# Fitting a nanobody to an actinomycete isochorismatase

A lone phenylalanine, the only one in the target's sequence, sat on a helix with an aspartate next door and a valine one turn along. Our target was an isochorismatase from Actinomycetes, possibly just one domain of it.

The target sequence: MNSHEVIRTEVAQVLSLRPEEIGDDHNLADLGMTSMELMGLVNRWRKRGLRVSFDTLVEKPTLAAWVDHLEAVS

The starting nanobody: QVQLQESGGGLVQPGGSLRLSCTASESTATIIFMGWYRQISGKERELVARISFINGSPDYSDSVKGRFTITRDNTKNTVYLQMNSLKRGDTAVYYCNAWIQYRGQFIQIWGQGTQVTVSS

Here is the predicted structure of the unmutated complex.
């Protein structure tokens, strides 16, 4: 399974959107991501053993940037 | 609109200590993180320490671990940086920094900066 598409699907589920509604460069805060929802994703990814930086995700809140970060810390 | 009020800083000898504080103005925004970056002359701004206002977890750069301690007071929207065992290489302008969520947007806010000088 493609890690990019897995992450897109997880983000879409949190936002109650279909994965195709989330572009790589869309601002996820503009799409409705709250800091509490973001914390939930971070906790989920950390349970998988990823050393996720909440700071980094907030600084660049796009799918492309999040995929890059998650790949770098896997 | 959130504003950051910084205090502390100054001149100290190597091995000395300083304490910085930073208070975010009252607003409807949610504070996510507060902390400090520093700019050493001729270098880009770098993270020193940051603490989550959501769960209290601190984060430190490797260069300050064990010497600096960041703490928060959520009731006053205030963060404190205790800087011990200061070295000449800690000389920099220290900028308070916050990430907030306001009206759905993640926004980064900066203070004016305060000079810390470590010199004998």
């Amino acid at each position: 399974m493609n890690s990019h598409e897995v992450i897109r699907t997880e983000v879409a589920q949190v936002l109650s959107l279909r994965p195709e509604e989330i572009g790589d460069d869309h601002n996820l805060a503009d799409l409705g991501m709250t800091s509490m929802e973001l914390m939930g994703l971070v906790n989920r990814w950390r349970k998988r053993g990823l050393r996720v930086s909440f700071d980094t995700l907030v600084e660049k809140p796009t799918l492309a940037a999040w995929v890059d970060h998650l790949e770098a810390v896997s | 609109q959130v504003q950051l009020q910084e205090s502390g800083g100054g001149l100290v000898q190597p091995g000395g200590s300083l304490r910085l504080s930073c208070t975010a103005s009252e607003s409807t925004a949610t504070i996510i993180f507060m902390g400090w970056y520093r700019q050493i002359s001729g270098k880009e701004r770098e993270l020193v320490a940051r603490i989550s206002f959501i769960n209290g977890s601190p984060d430190y750069s490797d260069s300050v671990k064990g010497r600096f301690t960041i703490t928060r007071d959520n009731t006053k929207n205030t963060v404190y940086l205790q800087m011990n065992s200061l070295k000449r290489g800690d000389t920099a302008v220290y900028y308070c920094n916050a990430w907030i969520q306001y009206r759905g947007q993640f926004i980064q806010i900066w203070g004016q900066g305060t000079q810390v000088t470590v010199s004998s």

Residues are numbered sequentially along each chain, without an antibody scheme. The structures were all computed, so every effect on binding is a prediction rather than a measurement. Each mutant was built from, and compared with, the best design so far, which we will call the current lead.

## Q105R

We began with Q105R, in the nanobody's CDR3 loop, and it was a poorer predicted binder than the start. A neutral amide gave way to a longer, positively charged side chain. Neither design could be placed reliably on the target, so contacts could not explain the difference.

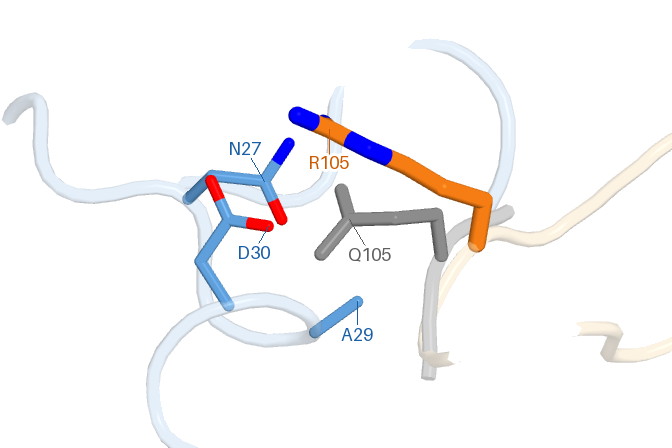
Q105R near target Asn27, Ala29 and Asp30, with the old side chain in gray, the new one in orange and target residues in blue. Dashes in these pictures mark polar contacts in a single prediction; the text counts only contacts that most of the models share.

## F33I+W99Y

The pair F33I+W99Y was computed to be unfavorable. It removed an aromatic ring from CDR1 and shrank another in CDR3. That may have left less surface to bury, but with the binding geometry uncertain before and after, this remained a guess.

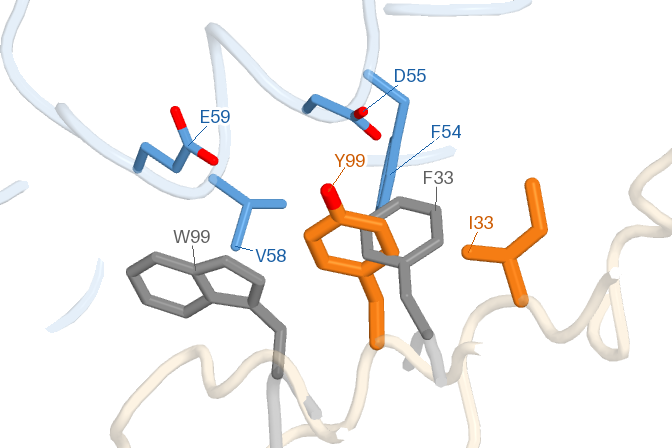
F33I+W99Y with target Phe54, Asp55, Val58 and Glu59.

## F33Q+F106H

F33Q+F106H also gave a poorer predicted binder. Phenylalanines in CDR1 and CDR3 both became more polar residues, which generally cost more to take out of water. Again there was no dependable interface to inspect, and the starting sequence remained the current lead.

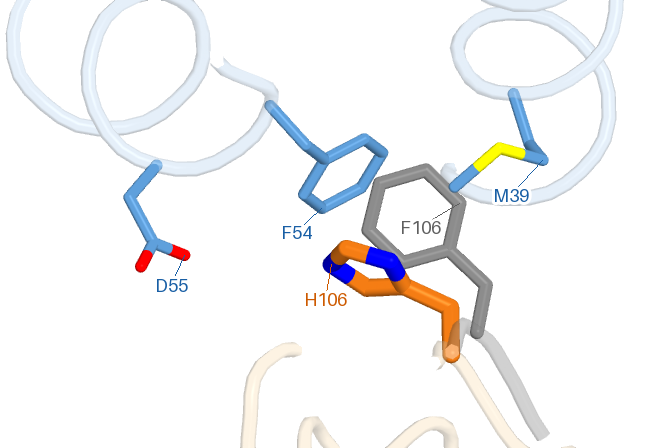
F106H near target Met39, Phe54 and Asp55, with the old binder laid onto the new pose.

## T30N+Q101T

With T30N+Q101T, the computed effect was unfavorable. CDR1 gained an amide, while CDR3 traded one for a short, branched alcohol. The nanobody's placement stayed unresolved, leaving no structural explanation.

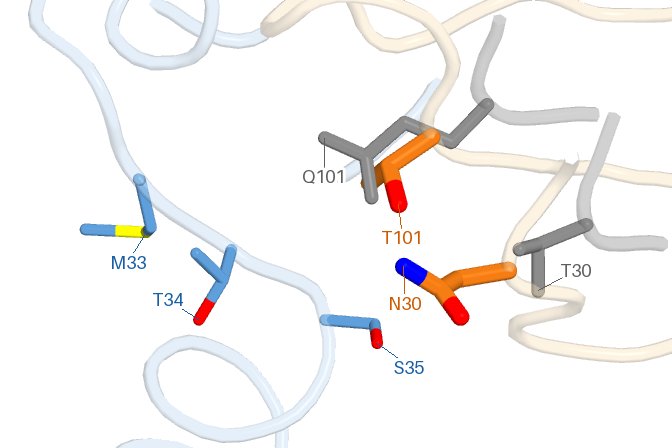
T30N+Q101T with target Met33, Thr34 and Ser35.

## F33S+N55D

F33S+N55D made a better predicted binder and became the current lead. Now the model settled on a definite arrangement. In CDR2, the binder's new Asp55 hydrogen-bonded to target Asn43, whose amide is a natural partner for a carboxylate. In CDR1, Ser33 only grazed target Phe54. The hydrogen bond was a plausible contributor, but the substitutions arrived together and neither could take the credit.

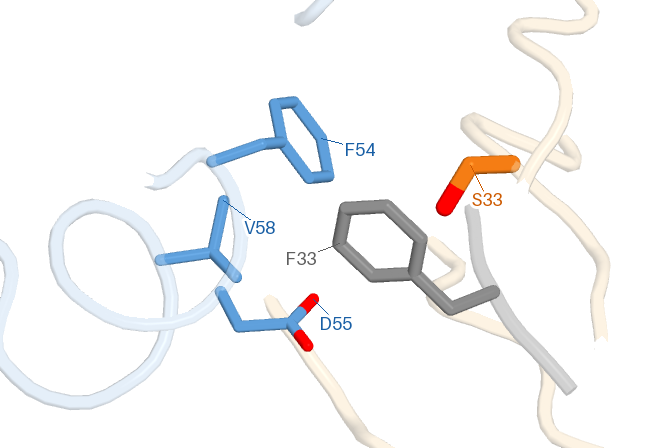
F33S with target Phe54, Asp55 and Val58.

## I32E+R50W

Next came I32E+R50W, a poorer predicted binder. In the current lead, Ile32 of CDR1 rested against target Ser35 and Phe54, while Arg50 of CDR2 lay against that same ring and formed a salt bridge with target Asp55. The mutant had no reliable placement. Putting an acid beside the ring could have hurt, as could removing the positive partner of the target's aspartate.

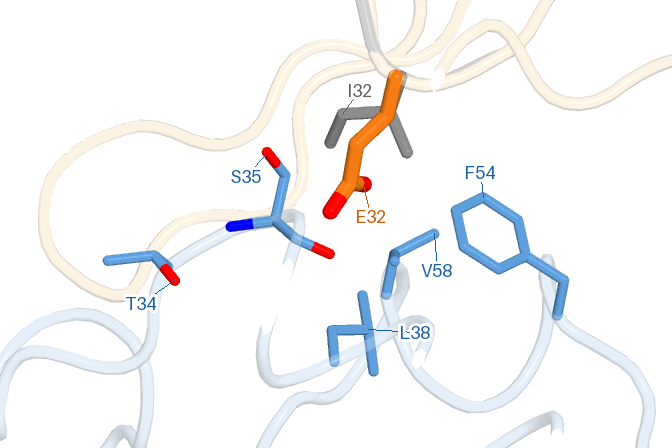
I32E laid onto the earlier design's pose, near target Ser35, Leu38, Phe54 and Val58.

## P58T

The single substitution P58T was computed to be favorable, and it was carried forward. Neither proline nor threonine at this CDR2 position kept up any contact with the target, and elsewhere binder Phe106 lost its packing against target Val58. The contacts therefore did not explain the gain. Releasing proline's constraint on the backbone may have let the loop adjust.

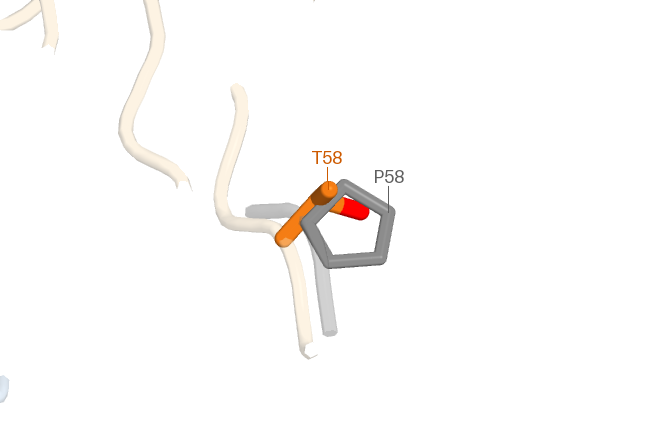
P58T, with no target residue close enough to be drawn.

## I32S

I32S produced a much poorer predicted binder. Binder Ile32 had nestled against target Ser35 and Phe54, and with serine there the complex became uncertain. Because this substitution came alone, we could reasonably infer that the spot favored nonpolar bulk over a small hydroxyl group.

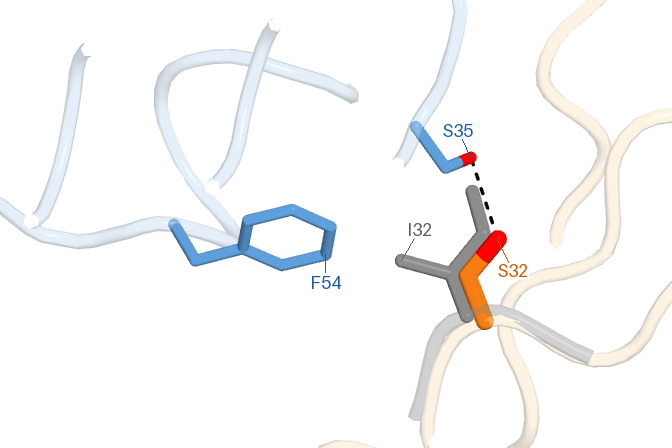
I32S with target Ser35 and Phe54.

## Q105R on the Thr58 background

Made again in this newer background, Q105R was computed to be unfavorable. Binder Gln105 had hydrogen-bonded to target Asp30. Arginine turned that into a salt bridge, and binder Phe106 regained its contact with target Val58. Those apparent gains did not account for the outcome. Perhaps the charge pair failed to repay the cost of shedding water and immobilizing a long side chain.

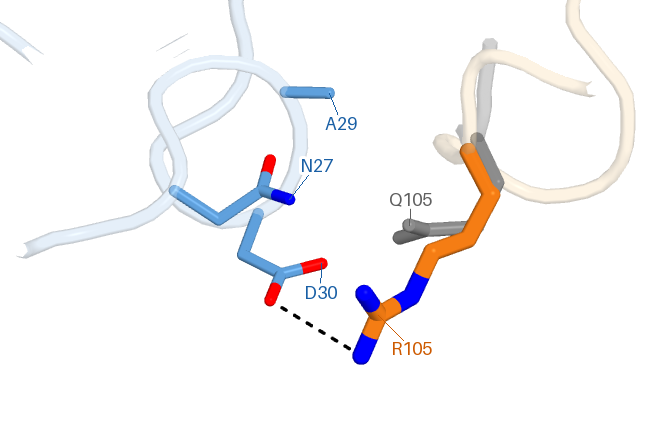
Q105R with target Asn27, Ala29 and Asp30.

## S33F+M34L

S33F+M34L, both in CDR1, yielded a far better predicted binder, which took over as the current lead. Binder Ser33 had touched target Phe54, whereas the restored phenylalanine reached both Phe54 and Met39. Binder position 34 made no persistent target contact as either methionine or leucine.

The surrounding interface shifted too. Binder Ile32 picked up target Met39, Trp99 traded packing against target Glu59 for Asp55, and Phe106 traded target Pro61 for Val58. Binder Arg50 stopped leaning on target Phe54. An aromatic ring bridging a methionine and another ring offered an attractive explanation, although Leu34 might have helped by shaping the loop from within.

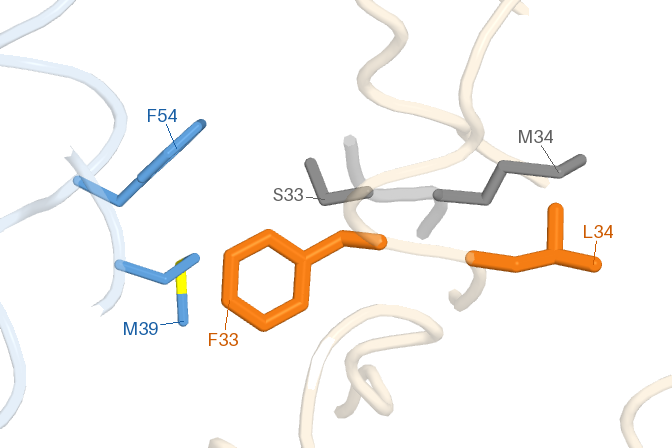
S33F+M34L with target Met39 and Phe54.

## I54F

In CDR2, I54F was a poorer predicted binder. Isoleucine had lain against target Ser35 and Met39; the larger ring kept Met39 but met Met36 instead of Ser35. Binder Gln101 gained packing against target Ser35. Meanwhile, target Arg46 lost its salt bridge to binder Asp59, along with its awkward proximity to binder Arg50. The ring may have nudged the interface out of its better fit.

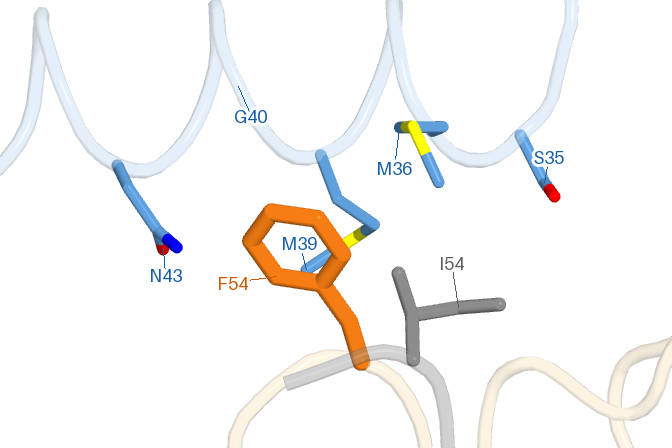
I54F with target Ser35, Met36, Met39, Gly40 and Asn43.

## I54M

At the same position, I54M was computed to be strongly unfavorable. Methionine touched target Ser35 and Met39 just as isoleucine had, and binder Gln101 again added packing against Ser35, so the contacts left this large drop unexplained. Since both replacements were nonpolar, isoleucine's compact, branched shape may have been what mattered.

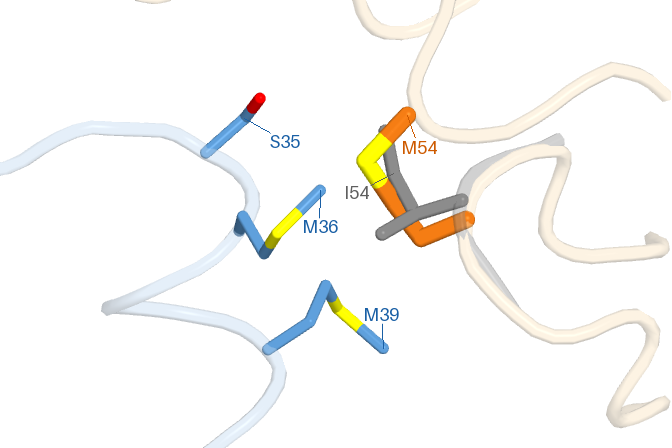
I54M with target Ser35, Met36 and Met39.

## R50F+Q101M

R50F+Q101M came out as a far poorer predicted binder. Binder Arg50 had paired with target Asp55, despite sitting near the like charge of target Arg46. In CDR3, Gln101 had hydrogen-bonded to the target backbone at Met33 and Ser35 while resting on Thr34. Nonpolar replacements could not supply the same polar interactions, which may be why the mutant lacked a well-defined placement. The blame could not be divided between them.

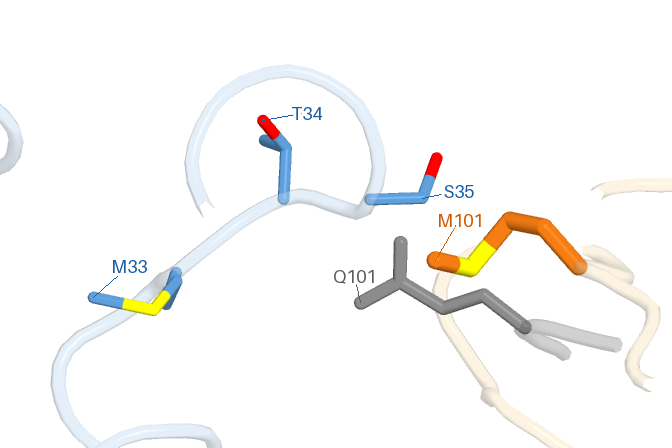
Q101M laid onto the earlier design's pose, beside target Met33, Thr34 and Ser35.

## D59F+F106L

For D59F+F106L, the computed change was heavily unfavorable. Asp59 in CDR2 had formed a salt bridge with target Arg46, and Phe106 in CDR3 had covered a nonpolar patch made of target Ala29, Leu38 and Val58. With the acid removed and the ring reduced to leucine, no trustworthy complex emerged. Either loss could have been responsible.

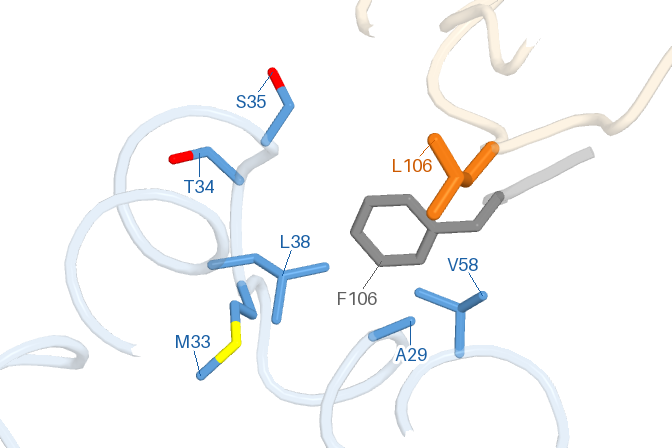
F106L laid onto the earlier design's pose, with target residues including Ala29, Leu38 and Val58.

## I32S on the Phe33 and Leu34 background

Repeating I32S again gave a much poorer predicted binder. By now binder Ile32 touched target Met39 as well as Ser35 and Phe54, and serine once more left the docking uncertain. The neighboring Phe33 on the binder apparently could not make up for the missing bulk.

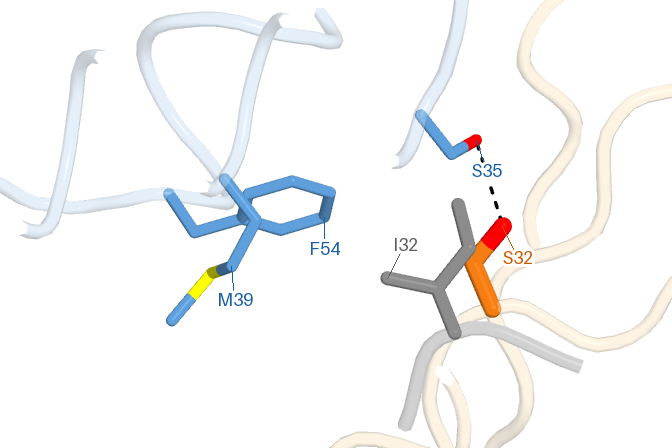
I32S with target Ser35, Met39 and Phe54.

## F106L+Q108T

The CDR3 pair F106L+Q108T was computed to be highly unfavorable. Binder Phe106 had engaged target Ala29, Leu38 and Val58, whereas Gln108 merely brushed target Asp55. The mutant could not be positioned with confidence. Both mutants containing Leu106 had now fared badly, which cast suspicion on losing the ring, though neither isolated that substitution.

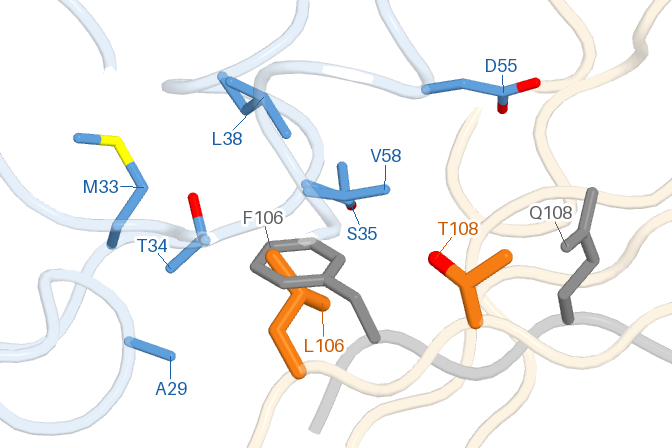
F106L+Q108T with target residues including Ala29, Leu38, Asp55 and Val58.

## Q101R

On its own, Q101R made a far poorer predicted binder. Arginine kept the hydrogen bond to the backbone of target Met33 but lost glutamine's bond to Ser35 and its packing against Thr34. A glutamine side chain can both donate and accept hydrogen bonds, while arginine's is longer and only donates. This stretch, where a target loop entered a helix, seemed to suit the amide.

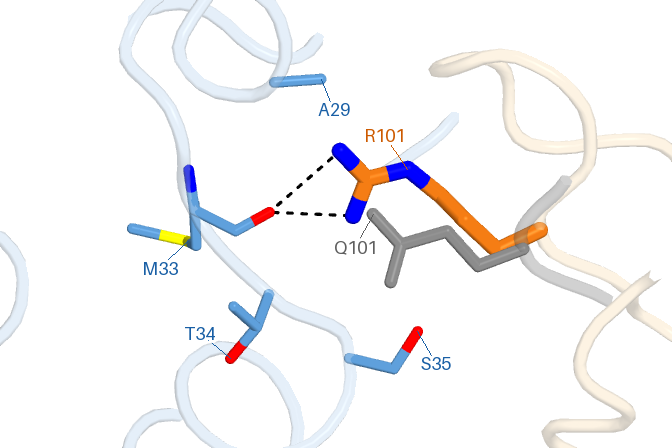
Q101R with target Ala29, Met33, Thr34 and Ser35.

## L34M+S52E

L34M+S52E was unfavorable by a wide computed margin. Binder position 34 still made no lasting target contact. In CDR2, Ser52 had only skimmed target Met39, while glutamate formed a salt bridge with target Arg46 and pressed against Phe54.

Elsewhere, binder Ile32 and Phe33 both lost target Met39, and binder Asp55 lost its hydrogen bond to target Asn43. Binder Trp99 and Phe106 regained target Glu59 and Pro61, respectively. The new contacts seemed a poor trade for the old, but either substitution could have driven the shift.

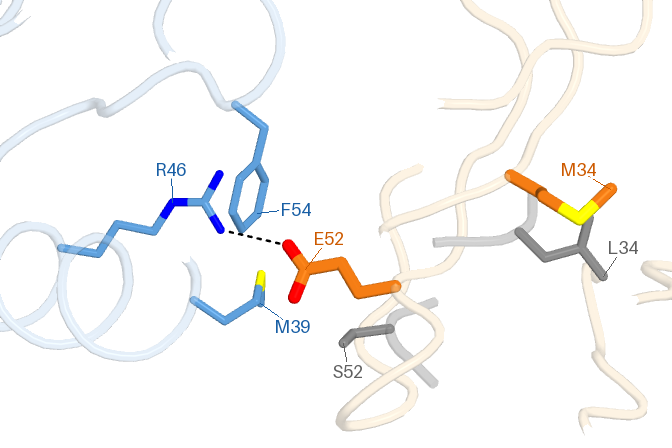
L34M+S52E with target Met39, Arg46 and Phe54.

## F33L

F33L left us with a much poorer predicted binder. Leucine still touched target Phe54 but no longer reached Met39. Target Arg46 also lost its salt bridge with binder Asp59 and its closeness to binder Arg50. Because binder Leu34 stayed in place, this mutant isolated the value of Phe33 over leucine, and suggested that the ring's reach mattered.

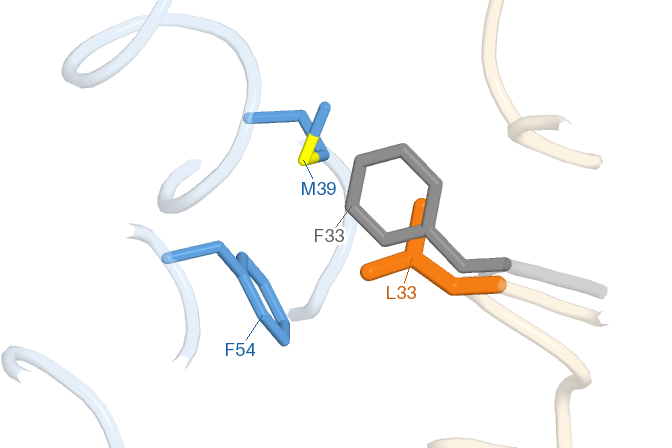
F33L with target Met39 and Phe54.

## M34L+N55D+P58T

The best design overall was the one reached with S33F+M34L. It differed from the start by M34L+N55D+P58T, since binder position 33 had gone to serine and back. It was a far better predicted binder than the starting nanobody, with a confidently modeled interface.

Its sequence: QVQLQESGGGLVQPGGSLRLSCTASESTATIIFLGWYRQISGKERELVARISFIDGSTDYSDSVKGRFTITRDNTKNTVYLQMNSLKRGDTAVYYCNAWIQYRGQFIQIWGQGTQVTVSS

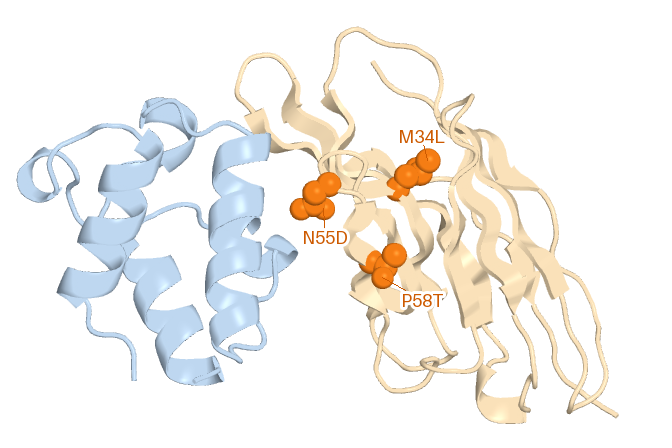
The whole final complex, with the target in pale blue, the binder in pale orange and the side chains of M34L+N55D+P58T as orange spheres.

So what did this target want from a binder? The predictions favored closely fitted nonpolar side chains around target Met39 and Phe54. On the binder, that meant a branched Ile32 and an aromatic Phe33 touching both, with a compact Ile54 against target Ser35 and Met39. From CDR3, Trp99 lay across target Phe54, Asp55 and Val58, and Phe106 covered target Ala29, Leu38 and Val58.

Around that center, the favored design supplied matched polar partners. Target Asp55 received a salt bridge from binder Arg50 and hydrogen bonds from Trp99 and the framework's Tyr37. The binder's acids, Asp55 and Asp59, met target Asn43 and Arg46, respectively, and its Gln101 amide met the target backbone at Met33 and Ser35. Away from the contact surface, the predictions preferred threonine to proline at binder position 58, while Leu34 was never tested alone.

Among these interface residues, single substitutions gave the clearest support to binder Ile32, Phe33, Ile54 and Gln101. The predictions argued against shrinking the first two, replacing the third with a bulkier or more flexible side chain, or swapping the fourth for arginine. Mutants that added a salt bridge to target Asp30 or Arg46 were also poorer predicted binders, so the models favored preserving the existing packing and hydrogen bonds over simply adding charge pairs.